# An antibody Fv against a DUF1318 domain-containing protein

The target was a DUF1318 domain-containing protein from Nitrincola, possibly a single domain of it: MLHSSQRYLWVLLLLLLSLPAWAQSLDQAKSQGLVGEQLNGYVGIVTRSPSNELRALVTDVNQKRRALYQRSAQDASVALDVFEARAGQRLQERARPGEYIQDANGQWRRK

The starting binder was an antibody Fv: VH: QVQLVQSGAEVKKPGASVKVSCKASGYTFIDYDINWMRQAPGQGLEWMGWIDPDSGGITYADKFQGRVTFTLDTSISTAYMELSRLRSDDTAVYYCARQDVILNVVDYWGQGTLVTVSS VL: DVVMTQSPLSLPVTLGQPASISCRSSQSVTDFLGFSDLHWYLQKPGQSPQLLIYLASKRASGVPDRFSGSGSGTDFTLKISRVEAEDVGVYYCMQTLHLPYTFGQGTKLEIK

Predicted starting complex, target first:
């Protein structure tokens, strides 16, 4: 059983690790190896047993990305799938060491 | 609404160092890269490098490698550029600017910080 | 390094007349997907640069429609259909496809 002052230190540490809601959730899932960046610019699920919460997170992120990509592709006068491929390239380049990225064969690899 | 506010003008002697701050507001700080540029009096723009506040990744332009350091304080949404071993030809206005990662465009610039290096 | 060459470097223009600025790169700044990472900025006297055009042809928010950009690969053009007094300043092209990022030399637009 933790001493009461140690419990307050753990609570303070967790509060200090707080990030913006969407960034914290996606970043956390990536750092835990649950999801990764696909070549098509959308988040993919890496874990074999995803929770309902993880599926909801991925769906929400990808819906927001699709809306952005649709507007940006239209503005740039390019096909949506072409813009999605560029976003995928850019987002895989940004992935941190140890985060998952998907290759052309559909295999997940750590960066 | 997006705003990058830089620290005030500095006067330095050759051999000294200078540290310029860049406080961001109106957007989520870690979602965009921060670039640094400079402009000597009456001259064009020169890119110095960028820092990714999310990963801490940094790229310095080769010309400045070894003399420039980019740092961050994400708790106050602030980026810093430090240039050491100053020379008279480092006299310039120094700019921070935000970069959208997916569009790959530098979109908003700070107001600039004049650094004067003279004996 | 990718060299960005602007032409002309000095551009005196009569109010209400069109203006055109060329930017040429020593390497293509258009990626294999067809995106041109070529952007245009205006630096008004005493101010920091402001984004006018991104991705060769897209107007930034708040930029009047008299500004337009075109081109791909190595050859890009900024056009102002009718120059106004507020358009005075130095125009820069910038490429962000290749590191290091590089700017053109600038084109100083003046009202004659």
């Amino acid at each position: 059983m933790l001493h009461s002052s140690q419990r307050y230190l753990w609570v303070l540490l967790l509060l200090l690790l707080s990030l913006p809601a969407w960034a914290q959730s996606l970043d956390q899932a990536k750092s835990q190896g649950l999801v990764g960046e696909q070549l098509n610019g959308y988040v993919g699920i890496v874990t074999r047993s995803p929770s309902n919460e993880l599926r909801a997170l991925v769906t929400d992120v990808n819906q927001k990305r699709r809306a952005l990509y649709q507007r940006s592709a239209q503005d740039a006068s390019v096909a949506l799938d072409v813009f999605e491929a560029r976003a995928g390239q850019r987002l895989q380049e940004r992935a941190r060491p140890g985060e998952y990225i998907q290759d052309a064969n559909g295999q997940w690899r750590r960066k | 609404q997006v705003q990058l506010v830089q620290s005030g003008a500095e006067v330095k002697k050759p051999g000294a160092s200078v540290k310029v701050s860049c406080k961001a507001s109106g957007y989520t700080f870690i979602d965009y890269d921060i670039n640094w540029m400079r402009q000597a009096p009456g001259q064009g723009l020169e890119w110095m490098g960028w820092i990714d506040p999310d990963s801490g990744g940094i790229t310095y332009a080769d010309k400045f490698q070894g003399r420039v350091t980019f740092t961050l304080d994400t708790s106050i949404s602030t980026a810093y550029m430090e240039l050491s071993r100053l020379r008279s030809d480092d006299t310039a206005v120094y700019y921070c600017a935000r970069q959208d990662v997916i569009l790959n465009v530098v979109d908003y610039w700070g107001q600039g910080t004049l650094v004067t290096v003279s004996s | 390094d990718v060299v960005m060459t602007q032409s002309p470097l000095s551009l005196p223009v009569t109010l209400g007349q069109p203006a055109s600025i060329s930017c040429r790169s020593s390497q293509s700044v258009t990626d294999f997907l067809g995106f041109s990472d070529l952007h245009w900025y205006l630096q008004k006297p005493g101010q920091s640069p402001q984004l006018l055009i991104y991705l060769a042809s897209k107007r930034a928010s708040g930029v009047p429609d008299r500004f337009s950009g075109s081109g791909s690969g190595t050859d890009f053009t900024l056009k102002i259909s009718r120059v106004e007094a507020e358009d005075v300043g130095v125009y820069y092209c910038m490429q962000t496809l290749h590191l290091p990022y590089t700017f053109g030399q600038g084109t100083k637009l003046e009202i004659k």

No experiments lie behind this account: its structures and binding effects were all predicted by computation. Binder residues are marked HC (heavy chain) or LC (light chain), and unmarked residues belong to the target. Numbering is sequential along each chain.

The site was largely helical, with arginines set among hydrophobic residues. In the starting model, CDR-H3 hydrogen-bonded to R86 and R90 and laid HC I102 against F83, A87 and L91. LC D31 and LC D37 formed salt bridges with R86, HC D52 with R94, and HC D54 with R96. Each mutant was built on and compared with the baseline, the best design up to that point.

1. The first mutant was HC T28E + HC D52E + HC Q99T + LC L33Y. HC T28 had no stable contact, HC D52 paired with R94, HC Q99 grazed R90, and LC L33 rested against V82, A85 and R86. Computed binding went down, and the edits were dropped. HC E52 kept its salt bridge, but HC T99 lost R90, and both LC Y33 and LC F35 lost V82. A poorer CDR-L1 fit may have contributed, though no edit was isolated.

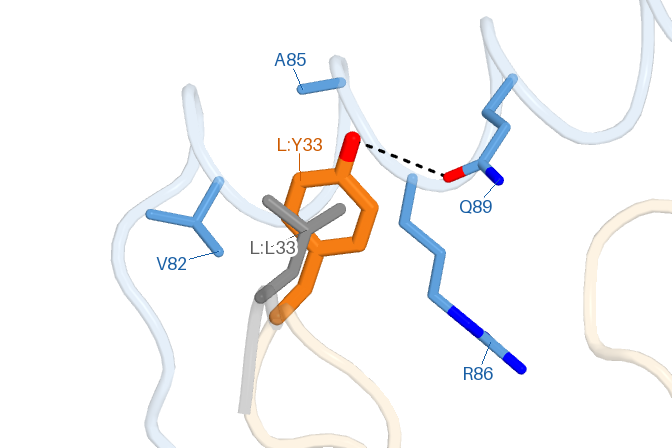
LC L33Y is shown with V82, A85, R86 and Q89, with the old side chain gray, the new one orange and target residues blue. Here and below, any dashes link polar atoms that lie close in one sampled model; the text goes by what most predictions agree on, which may be fewer bonds.

2. HC V101I enlarged a CDR-H3 residue that made a backbone hydrogen bond to R90 and lay against R94. The modelled interaction got stronger, and this mutant became the baseline. Isoleucine kept both contacts and neighbouring HC I102 reached Y69, while HC D54 lost R96 and LC F35 lost F83. The extra carbon may have improved how the loop sat against the helix.

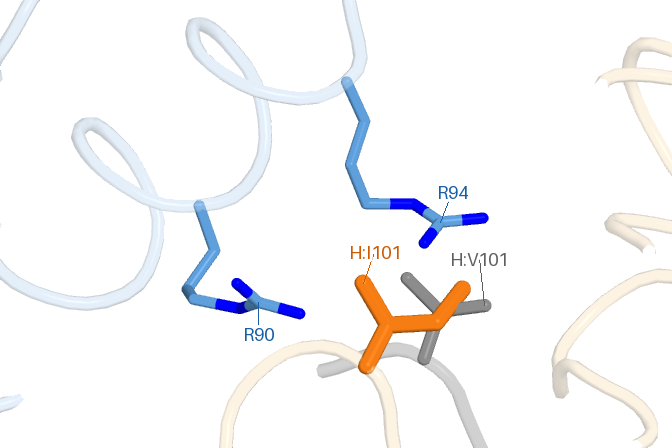
HC V101I is shown with target R90 and R94.

3. HC D54E lengthened a CDR-H2 side chain that sat near the like charge of D27. Predicted affinity was about the same, so the baseline stood. The glutamate only brushed D27, and any relief of repulsion was apparently too small to matter.

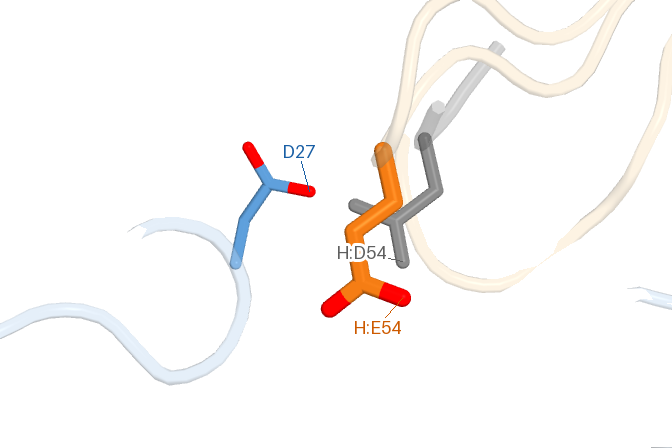
HC D54E appears beside target D27.

4. LC L97R put a positive charge at a CDR-L3 position with no persistent target contact. Computed binding went up, and the edit was carried forward. The arginine formed a salt bridge with E93, and LC D31 gained packing against Q89. The new ion pair probably outweighed the cost of approaching the positive R86.

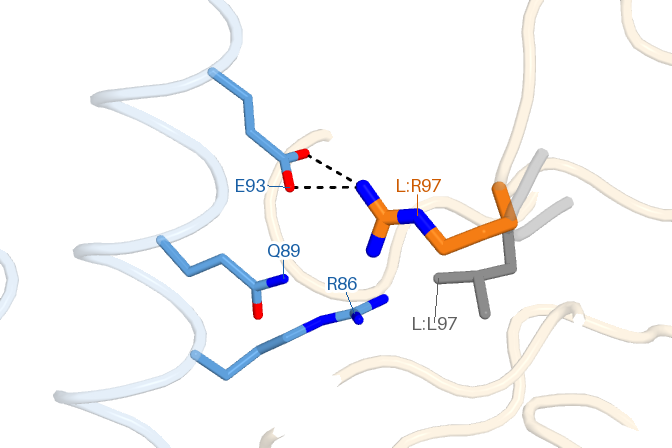
LC L97R is drawn with target R86, Q89 and E93.

5. HC D31I replaced a CDR-H1 aspartate that made no stable contact. The modelled interaction was essentially unchanged, and the edit was not kept. Isoleucine found no partner either, which may explain the indifference. HC I102 lost its packing against R86 at no evident cost.

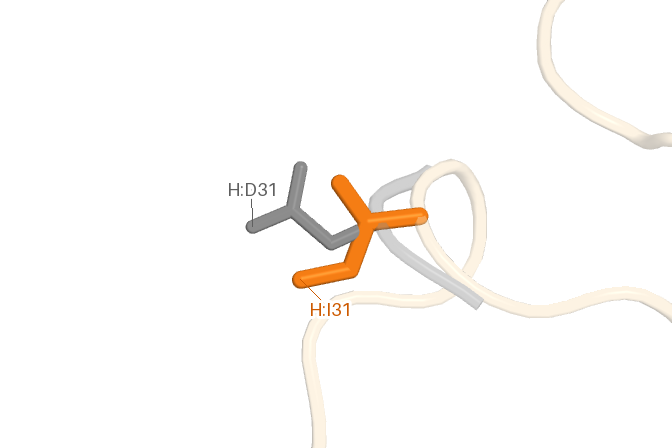
HC D31I is shown with no target residue near enough to draw.

6. HC I30T made the adjacent residue, also out of regular contact, smaller and more polar. Computed binding held level, leaving the baseline in place. Threonine likewise stayed clear of the target, and the packing of HC I102 against R86 again lapsed.

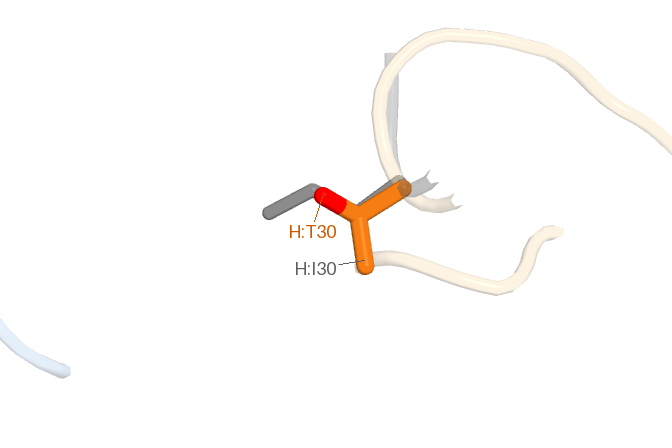
HC I30T appears without any target residue in drawing range.

7. LC Y54I changed a framework tyrosine that lightly touched D75 and A76. Predicted affinity was lower, so tyrosine was retained. Isoleucine made no lasting contact, and LC K58 lost a hydrogen bond to the A76 backbone. The aromatic ring may have supported this edge of the interface more than its light contacts suggested.

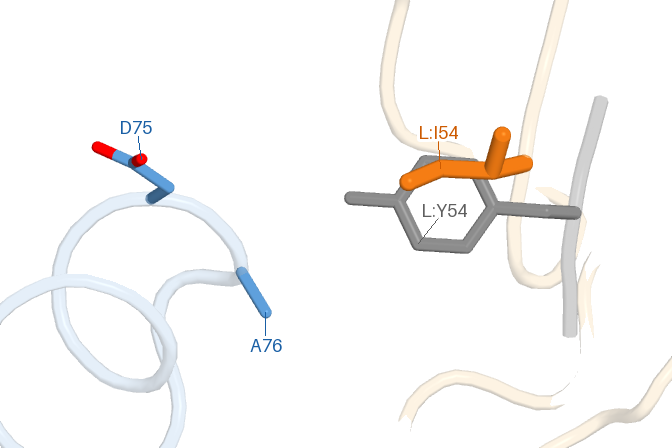
LC Y54I is shown with target D75 and A76.

8. HC D33Y + HC I101Q + HC N104W + LC D37W altered partners of the target's arginines. In the baseline, HC D33 paired with R94 and LC D37 with R86, while HC I101 and HC N104 hydrogen-bonded to R90. The modelled interaction got far weaker, and the mutant was discarded. It could not be placed reliably on the target, so its contacts were unknown. Swapping small polar groups for bulky rings plausibly removed charge pairing and crowded the centre, but the blame could not be divided.

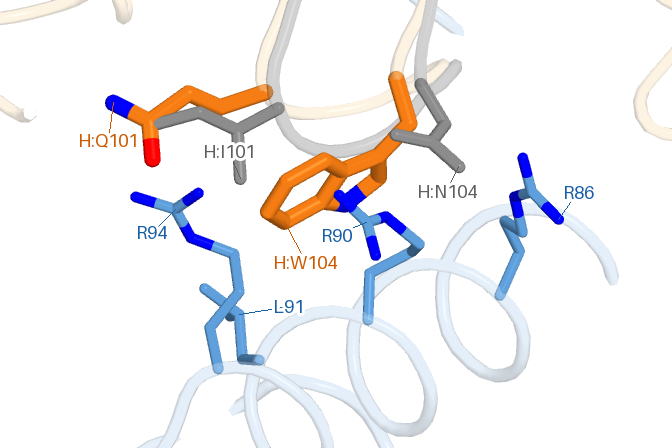
HC N104W and HC I101Q are laid onto the earlier design's pose, with target R86, R90, L91 and R94.

9. In HC D31I + HC D54E + HC I58P + LC Y101P, only HC D54 had a regular target neighbour, the like-charged D27. Predicted affinity was higher, and all four edits entered the baseline. HC E54 skimmed L26 and D27, while the other new residues made no stable contact. These contacts did not explain the gain. HC D31I and HC D54E had each been neutral alone, so the prolines may have shaped CDR-H2 and CDR-L3, or the edits may have acted jointly.

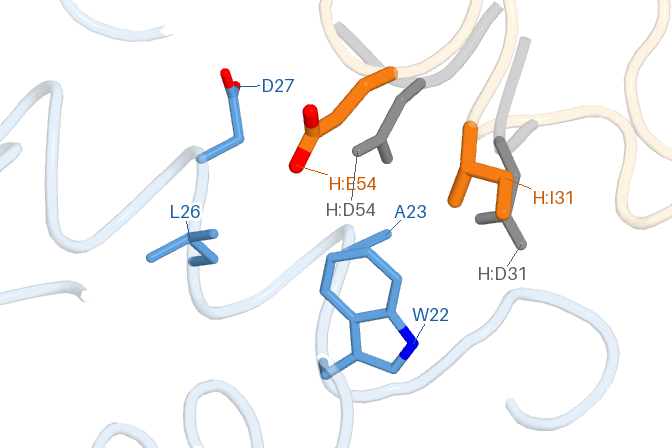
HC D54E and HC D31I are drawn with target W22, A23, L26 and D27.

10. HC V105A trimmed a CDR-H3 residue that did not consistently meet the target. Computed binding stayed about the same, and valine remained. Alanine made no contact either, suggesting that the interface depended little on the larger side chain.

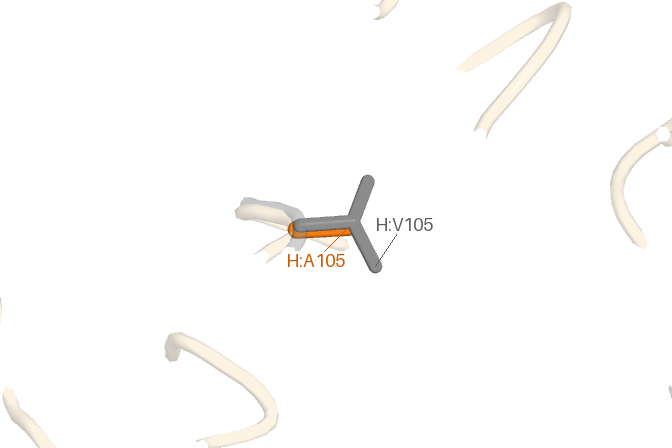
HC V105A is shown with no target residue close enough to include.

11. HC I30T + HC I31D + HC D33N + LC R97L changed two non-contacting isoleucines, along with the salt-bridge partners of R94 (HC D33) and E93 (LC R97). The modelled interaction got weaker, and the baseline was kept. HC N33 only grazed R94, and LC L97 lost E93. R94 gained a backbone hydrogen bond with HC T30 and a salt bridge with HC E54, but these apparently did not make up for the lost ion pairs.

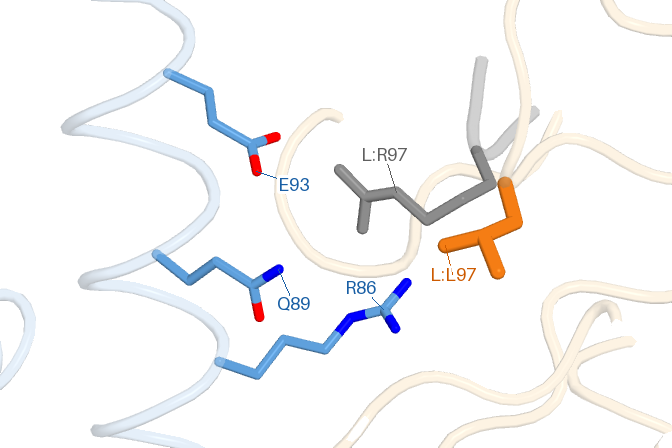
LC R97L appears with target R86, Q89 and E93.

12. HC I30Y placed an aromatic ring where isoleucine had no settled contact. Predicted affinity hardly moved, and the edit was set aside. Tyrosine just reached K64, and HC I31 settled against L68. These peripheral contacts seemed to add little.

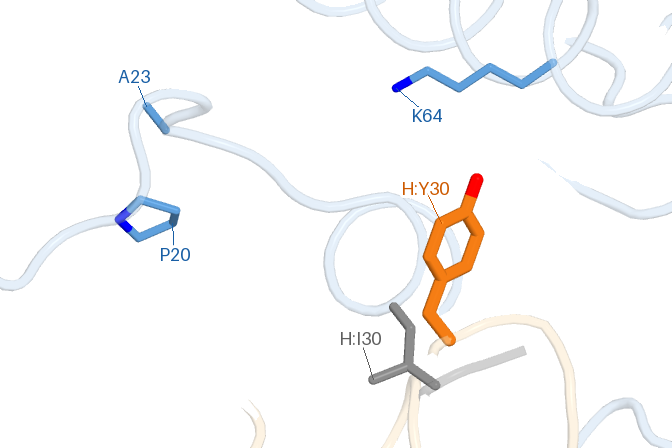
HC I30Y is shown with target P20, A23 and K64.

13. HC I31V + HC Q99L + LC D31N + LC F32K came next. HC I31 had no stable contact and HC Q99 brushed R90. LC D31 paired with R86 and hydrogen-bonded to Q89, against which LC F32 also lay. Computed binding went down, and none of the edits was kept. LC N31 preserved the hydrogen bond but not the salt bridge, while LC K32 and HC L99 fell out of contact. Making CDR-L1 less negative and less aromatic near R86 was a plausible cause, though it was not tested separately.

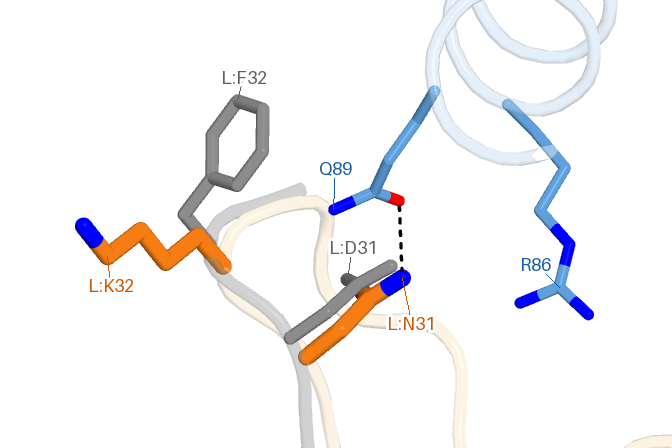
LC D31N and LC F32K are drawn with target R86 and Q89.

14. LC F32Y + LC Y54H + LC L55D + LC K58Y lay mostly in and around CDR-L2. LC F32 rested on Q89, LC Y54 grazed D75 and A76, LC L55 grazed R86, and LC K58 hydrogen-bonded to the A76 backbone. Predicted affinity was far lower, and the baseline stood. LC H54 took over the bond to A76, LC Y58 lay against S77 and V78, and the other two edited positions kept their contacts. LC L33 lost its packing against R86. This edge may have been distorted, but the contacts did not account for so large a drop.

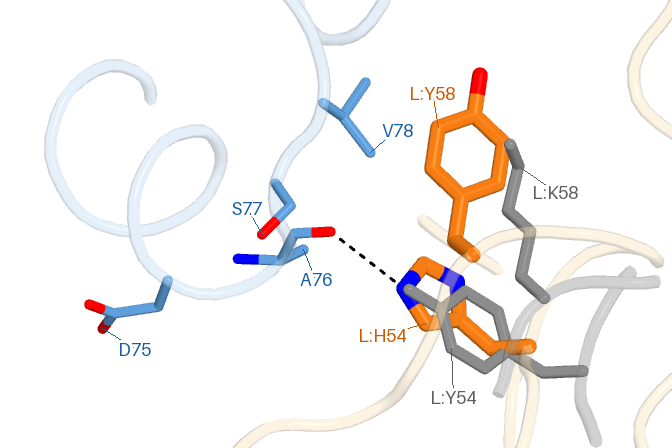
LC K58Y and LC Y54H appear with target D75, A76, S77 and V78.

15. HC D33N removed the charge from a CDR-H1 partner of R94 while nearly preserving its shape. The modelled interaction got weaker, so aspartate stayed. Asparagine made only a glancing contact with R94. This single edit pointed to the salt bridge as the useful feature, and its loss probably contributed to the result of mutant 11.

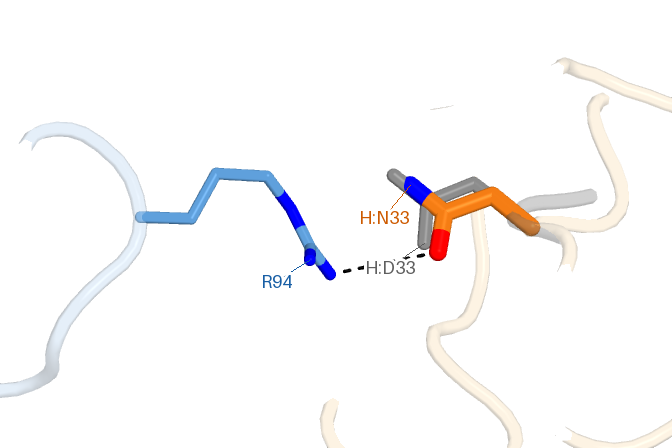
HC D33N is shown with target R94.

The best design was mutant 9, which carried HC D31I + HC D54E + HC I58P + HC V101I + LC L97R + LC Y101P relative to the start. Its predicted affinity was far higher than that of the starting Fv, and its interface was modelled with confidence.

Its sequence was: VH: QVQLVQSGAEVKKPGASVKVSCKASGYTFIIYDINWMRQAPGQGLEWMGWIDPESGGPTYADKFQGRVTFTLDTSISTAYMELSRLRSDDTAVYYCARQDIILNVVDYWGQGTLVTVSS VL: DVVMTQSPLSLPVTLGQPASISCRSSQSVTDFLGFSDLHWYLQKPGQSPQLLIYLASKRASGVPDRFSGSGSGTDFTLKISRVEAEDVGVYYCMQTRHLPPTFGQGTKLEIK

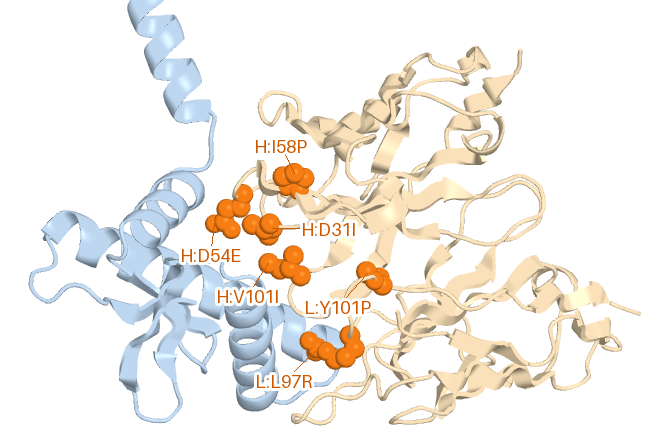
The whole final complex is shown with the target pale blue, the binder pale orange and side chains that differ from the start as orange spheres.

The predictions favored a binder that met this target's arginines with carboxylates: HC D33 and HC D52 at R94, and LC D31 and LC D37 at R86. They also favored a long positive side chain, LC R97, opposite E93. At the centre, isoleucine was preferred to valine at HC 101, hydrophobic HC I102 and HC L103 covered F83, and the small polar HC N104 hydrogen-bonded to R90. Nonpolar LC F32, LC L33 and LC F35 lined the helix from V82 to Q89, while aromatic LC Y54 and the hydrogen-bond donor LC K58 held the edge near A76.

Single edits supported the choices at HC 33, HC 101, LC 54 and LC 97, whereas the others rested on modelled contacts or combined edits. The predictions disfavored mutants that neutralized the arginine-facing aspartates, put bulky rings in the polar centre or rebuilt the CDR-L2 edge. Single edits at HC 30, HC 31, HC 54 and HC 105 made little difference to computed binding, and the two prolines were favored only as part of a combination.